The target is large ribosomal subunit protein uL1 from Neorickettsia sennetsu.

Target sequence: MREIVSADDALRKLLEKACKFNESVDVAVHFFSKDSVKIGCVFKYPFYFGRVLVFCGEPQMAQVIDENVTYGGEELIERIKAKKNFVKGYKYSLASPPMMSKLSKIARILGPRGLMPDSKYGLVTHDIAAAVTAILGGKALFKTNKAGVMHSKIGNLGMGFDKLRENFQIFCESVFATRPKNVSLQSYVRSISVSSTMGDGCFVDFLAL

Starting minibinder: GEAERAAAEEVRRRVLRALRGDERLRRSPRLFVVVEPSPDGSKPELKPEGPNVVVLRGDEDAARAVAREVLAAYRRAR

Predicted complex (target, then binder):
């Protein structure tokens, strides 16, 4: 018999049982259907994000100035093609629509690393600065795996209860927004659990959020 | 140059003033500086676009220099 607890109790248990200084806090959502579910979630309290690749060949493009963002056009594609380890440490990539056809040259490098820009997440856009700002500001992208489970990091234990609880709420609301009309939440989501890197997970009473 | 440094100092003062007056910016550890190159190559003009976003429009090289100074000043002020 699974123990289901409130979101508050689940997070307090994780914080009480912390074995490492700054463990990740992860959420698993198990859907009833194995259909693909994708979300973009803008966390109020950003925690960690890797570097960002931007593929745009347009002159005079508006750019967010940040040491973790690399801009380039076809020359960036050729650099990656020449040195595949160049993309190490990058978590997100964006492209202008004209650049997408040119990315086919490095799709075998980007694809396995999850770095092909996906238009469904707003990562293929002419408004590059807005997209970069959103990502650097806490936008995170998640999708279900083959088993119908969505795995998401929402922060680290060092953030504390208040910040983690708000990020958890934001994540759950983003998930609930994907629910089709005429499907109850109880028929859509089978379970939600939260865990730390080292600890066992807690199932959350997500109907009481 | 000296004109660019004077513009950067003015932008720095405006950012620091906004930091003291905006609770959301103080609670957010992040300032975003966006450079919008202008075809006419004008002096960089600062334009706030939200509680934690500043747009610098003008000559690309000059605007990038100002952006770096603003970010450096922001990091020191935190």

All structures and outcomes here are computed predictions, and none has been tested experimentally.

The first variant, Phe32→Ile/Ser38→Gln/Lys43→Pro/Arg64→Glu, performs about as well in silico as the starting design, which remains the parent. On the binder's first strand, Ile32 keeps phenylalanine's contacts with target Thr133 and Leu136 and trades target Gly137 for Val64. In the third helix, Glu64 gives up a hydrogen bond to target Gln63 and rests against Ile65, while the two new loop residues make no lasting contact. Gains and losses elsewhere may cancel out.

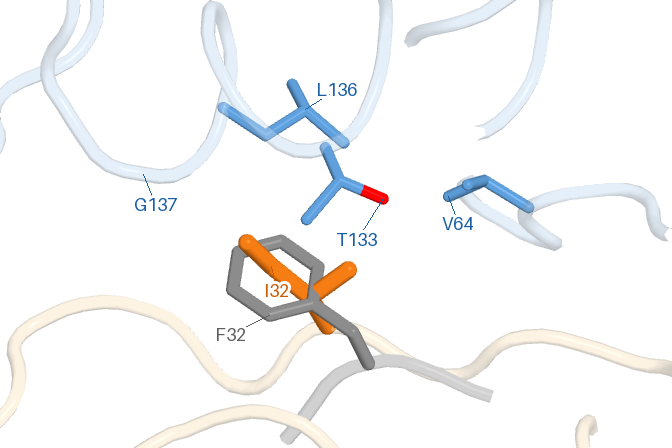
Phe32→Ile, with the old side chain in gray, the new one in orange, and target Val64, Thr133, Leu136 and Gly137 in blue. Each close-up shows one of several predicted models, with close polar atoms joined by dashes; the text goes by what most predictions agree on, which may be fewer bonds.

Pro37→Leu/Val53→His/Arg64→His is predicted to impair binding. In the parent, Pro37 on the first strand lies against target Gln60, Val53 on the third grazes target Thr133, and Arg64 hydrogen-bonds to target Gln63. The variant cannot be placed reliably on the target, so its contacts do not reveal which substitution is responsible.

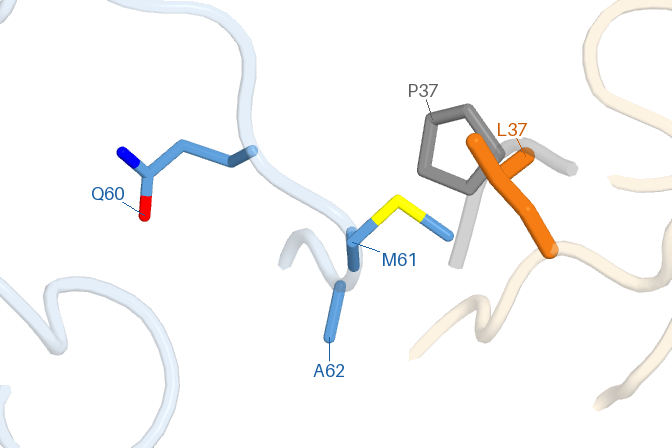
Pro37→Leu beside target Gln60, Met61 and Ala62.

With Arg27→Glu/Val35→Met/Pro37→Asn, predicted binding is weaker. Arg27, in the second helix, has no regular partner on the target, but Val35 pairs its backbone with target Gln63 and sets its side chain against Ile65. No convincing complex emerges. Beta-branched valine suits a strand, so methionine may loosen this pairing, though losing Pro37 could also matter.

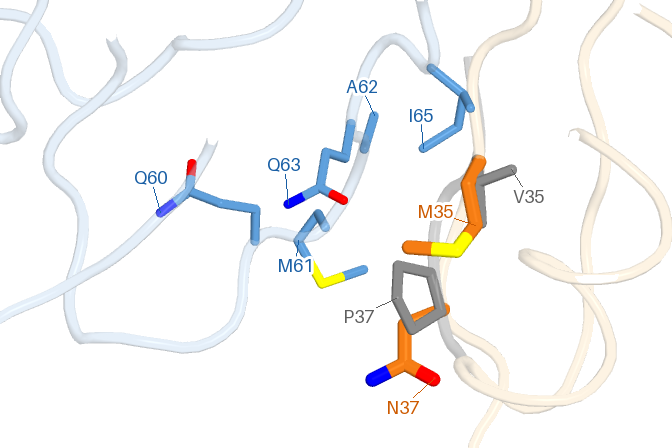
Val35→Met and Pro37→Asn with target Gln60 through Gln63 and Ile65.

Arg27→Leu/Val33→Phe/Val35→Tyr/Glu36→Met underperforms in silico. The parent's Val33 and Val35 form backbone hydrogen bonds with target Ile65 and Gln63, and its Glu36 touches target Ala62. Aromatic residues can make the same backbone bonds, but their rings may be too bulky here, which could explain why the variant has no dependable bound position.

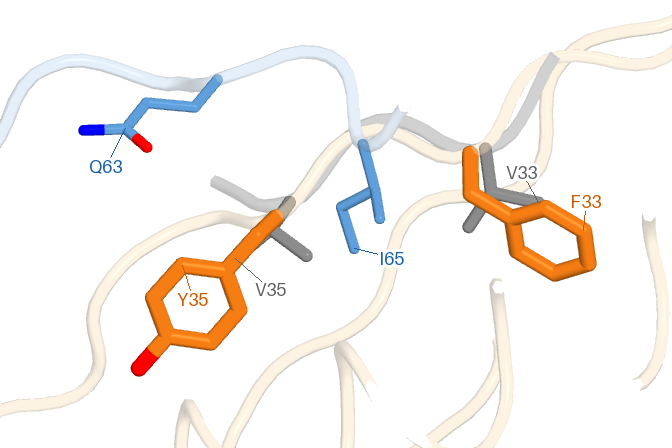
Val35→Tyr and Val33→Phe near target Gln63 and Ile65.

Val35→Thr/Glu36→Val/Pro39→Val/Arg64→Leu is predicted to be harmful. Threonine keeps valine's shape but brings a hydroxyl to the nonpolar contact with target Ile65, and leucine cannot replace arginine's hydrogen bond to target Gln63. Loop residue Pro39 only skims target Gln60 in the parent. The variant's placement is uncertain, and no single substitution can be blamed.

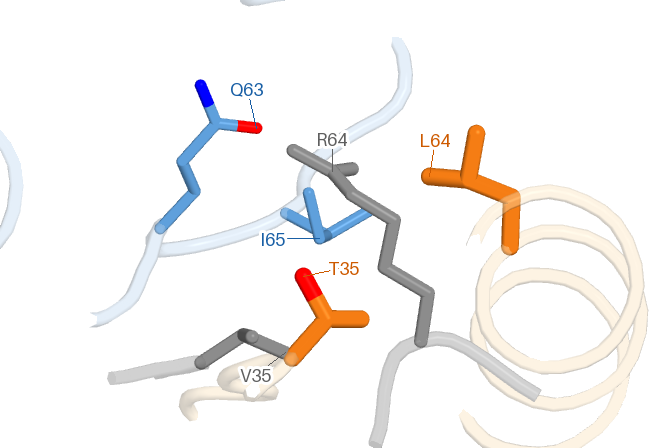
Val35→Thr and Arg64→Leu with target Gln63 and Ile65.

Arg27→Ser alone is predicted to be harmless, with no real gain, so the parent stays. Serine brushes target Tyr45 where arginine has no consistent contact, and binder Arg30 stops leaning on target Leu136. Position 27 appears peripheral.

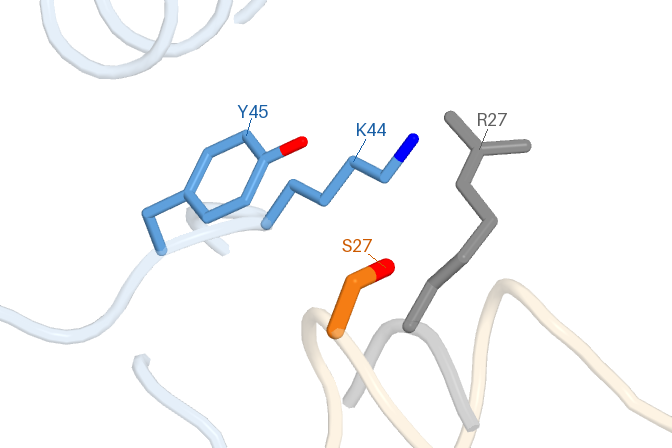
Arg27→Ser near target Lys44 and Tyr45.

Arg30→Lys leaves predicted binding essentially unchanged and is not carried forward. Lysine preserves this loop's salt bridge to target Asp66 but loses the contact with Leu136. That suggests the positive charge matters more than arginine's extra packing.

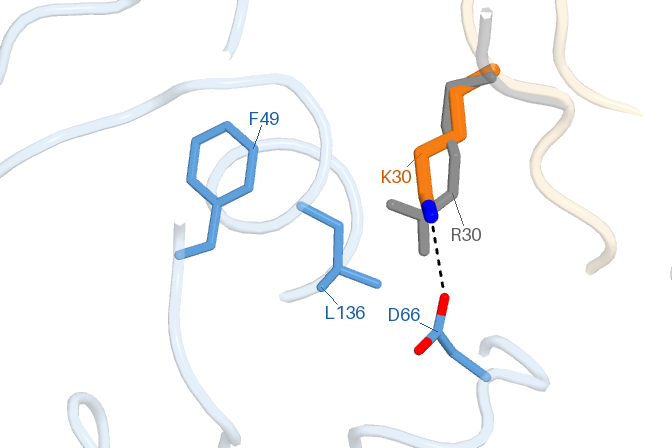
Arg30→Lys with target Phe49, Asp66 and Leu136.

Ala8→Leu/Gly21→Ala/Val53→Lys/Tyr74→Trp outperforms the starting design in silico and becomes the parent. None of the new residues holds a contact with the target, and position 53 loses its faint touch on target Thr133. Elsewhere, binder Glu60 gains a hydrogen bond to target Gln63. The benefit may be indirect: positions 8 and 21 lie in the first helix and 74 in the third, where better helix formation or packing could steady the fold.

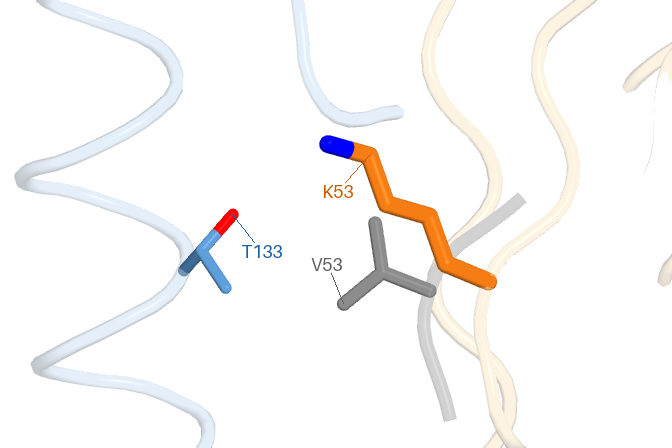
Val53→Lys and target Thr133.

For Arg30→Gly/Val34→His/Ser38→His, predicted binding is far weaker. Glycine removes the charge that pairs with target Asp66, and the larger, more polar His34 replaces a strand valine nestled against target Val64. Loop residue Ser38 has only a glancing contact with target Gln60 to lose. The first two substitutions are the likelier culprits, but the modelled complex is too uncertain to say more.

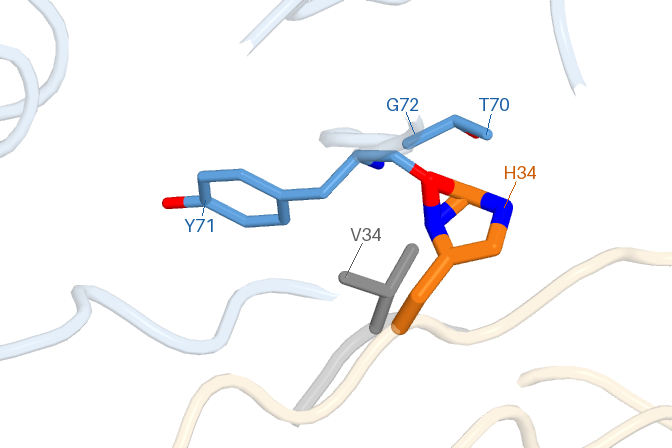
Val34→His, with the old binder superimposed on the new pose and target Thr70, Tyr71 and Gly72 drawn.

Glu60→Arg is predicted to improve binding, and this variant takes over as parent. In the binder's third helix, glutamate's hydrogen bond to target Gln63 gives way to a light touch on target Pro59, and binder Val34 no longer sits against target Val64. These contacts do not explain the gain. A positive charge may better suit a target loop that includes the acidic Asp66 and Glu67.

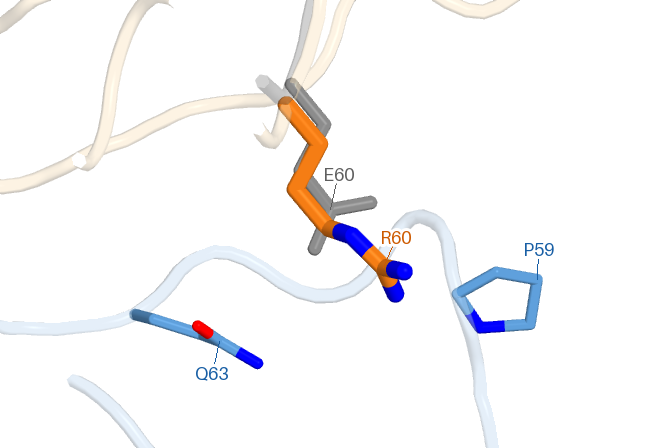
Glu60→Arg beside target Pro59 and Gln63.

Pro29→Leu/Ser38→Ala/Lys43→Pro underperforms the parent in silico. All three positions are in loops. Leu29 reaches target Tyr45 and Pro46, which the parent's proline does not, while Ala38 and Pro43 find no stable partner. Binder Phe32 and Val34 gain contacts, but Arg30 parts from target Leu136 and binder Leu71 from target Ile65. The added packing may come at the cost of a better fit elsewhere.

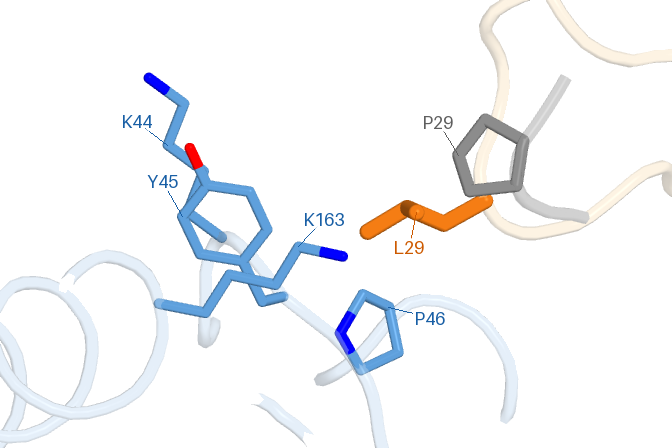
Pro29→Leu with target Lys44, Tyr45, Pro46 and Lys163.

Val11→Ser/Arg27→Ser/Arg64→Val is predicted to be helpful, and all three substitutions pass into the parent. Helix positions 11 and 27 have no persistent target contact before or after. Binder Arg64 hydrogen-bonds to target Gln63 and lies against Ile65, whereas valine only grazes both. Meanwhile, binder Val34 regains its contact with target Val64. A shorter side chain at binder position 64 may let the strand settle, though its contribution is not isolated.

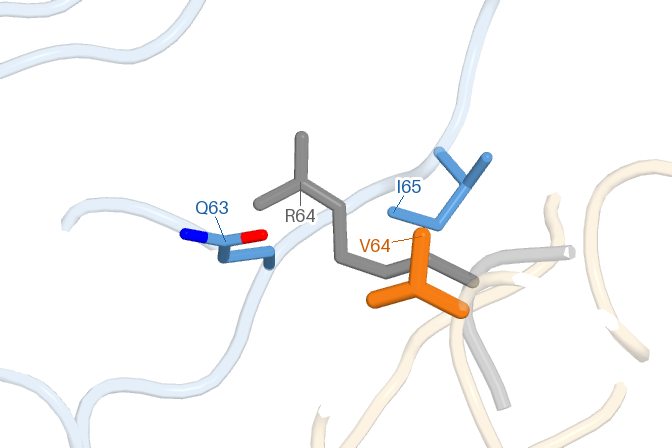
Arg64→Val near target Gln63 and Ile65.

Phe32→Tyr/Val34→Asp/Val35→Leu/Ala67→Ile is predicted to impair binding severely. Each substitution alters a packing contact: binder position 32 with target Thr133 and Leu136, 34 with target Val64, and 35 and third-helix position 67 with target Ile65. No credible bound arrangement remains. Aspartate is a plausible cause, being charged and a poor strand former, but crowding around target Ile65 could contribute.

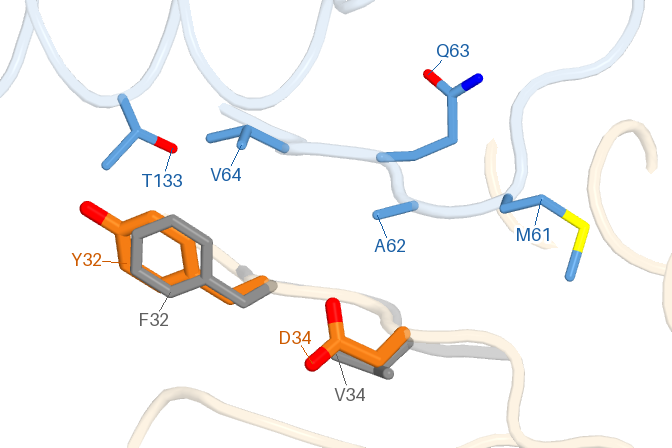
Phe32→Tyr and Val34→Asp, with the old binder superimposed on the new pose and target Met61 through Val64 and Thr133 drawn.

Glu36→Val/Ser38→His/Val64→Gln gives weaker predicted binding. Binder position 36 still just reaches target Ala62, and 38 loses its marginal contact with target Gln60. The new glutamine restores a hydrogen bond to target Gln63, while binder Pro37 gains target Met61 and binder Val34 loses target Val64. Recovering that hydrogen bond is evidently not enough in this combination.

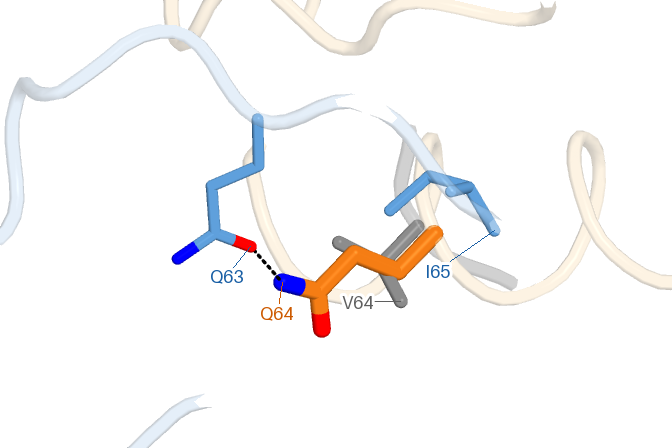
Binder Val64→Gln with target Gln63 and Ile65.

Arg60→Leu underperforms in silico, leaving the parent in place. Both side chains only brush target Pro59 and Gln63. Binder Pro37 picks up target Met61 and binder Val34 loses target Val64, but that same loss accompanies the helpful Glu60→Arg. Since arginine beats both glutamate and leucine here, its positive charge is a more consistent explanation.

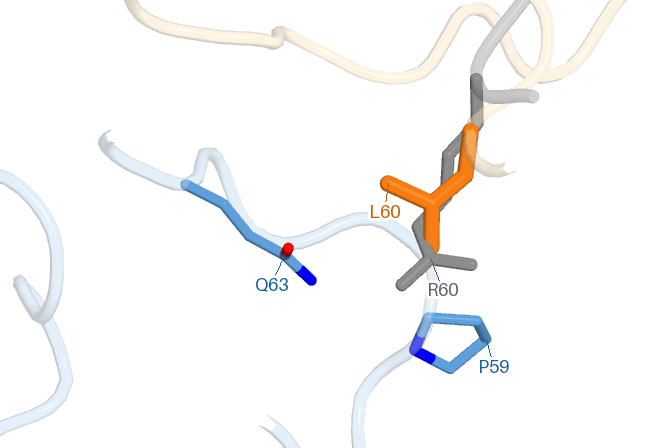
Arg60→Leu beside target Pro59 and Gln63.

The best design overall carries Ala8→Leu/Val11→Ser/Gly21→Ala/Arg27→Ser/Val53→Lys/Glu60→Arg/Arg64→Val/Tyr74→Trp. It far outperforms the starting design in silico, and its interface is predicted with moderate confidence.

Final sequence: GEAERAALEESRRRVLRALRADERLRSSPRLFVVVEPSPDGSKPELKPEGPNKVVLRGDRDAAVAVAREVLAAWRRAR

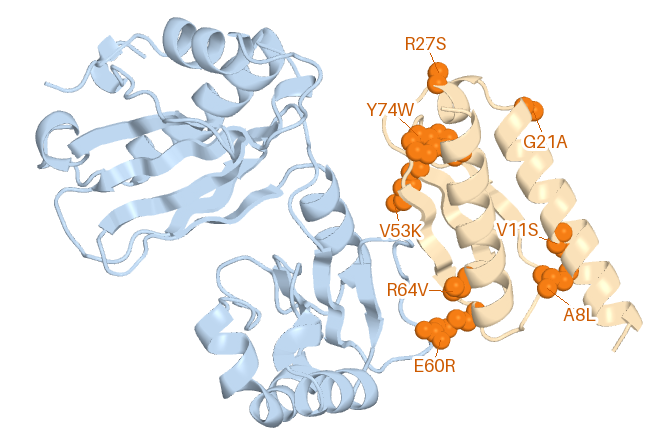
The final complex, with the target in pale blue, the binder in pale orange and side chains that differ from the start as orange spheres.

Against this target, the predictions favor a binder strand that pairs with the backbone of target Gln63 and Ile65, using valines at binder positions 33 and 35. Nonpolar residues support it: Val34 against target Val64, Pro37 against target Gln60, and Phe32, or possibly isoleucine, against target Thr133 and Leu136. From the third helix, Ala67 and Leu71 help enclose target Ile65. The predictions also favor arginine or lysine at binder position 30 to meet target Asp66, arginine at binder position 60 and, less certainly, a compact valine at binder position 64.

They disfavor variants that bring bulky, polar or charged side chains to binder positions 33 to 35 or replace Pro37, although those substitutions appear only in combinations. A side-chain hydrogen bond to target Gln63 looks dispensable, and extra loop contacts do not appear worth disturbing the packing around target Ile65.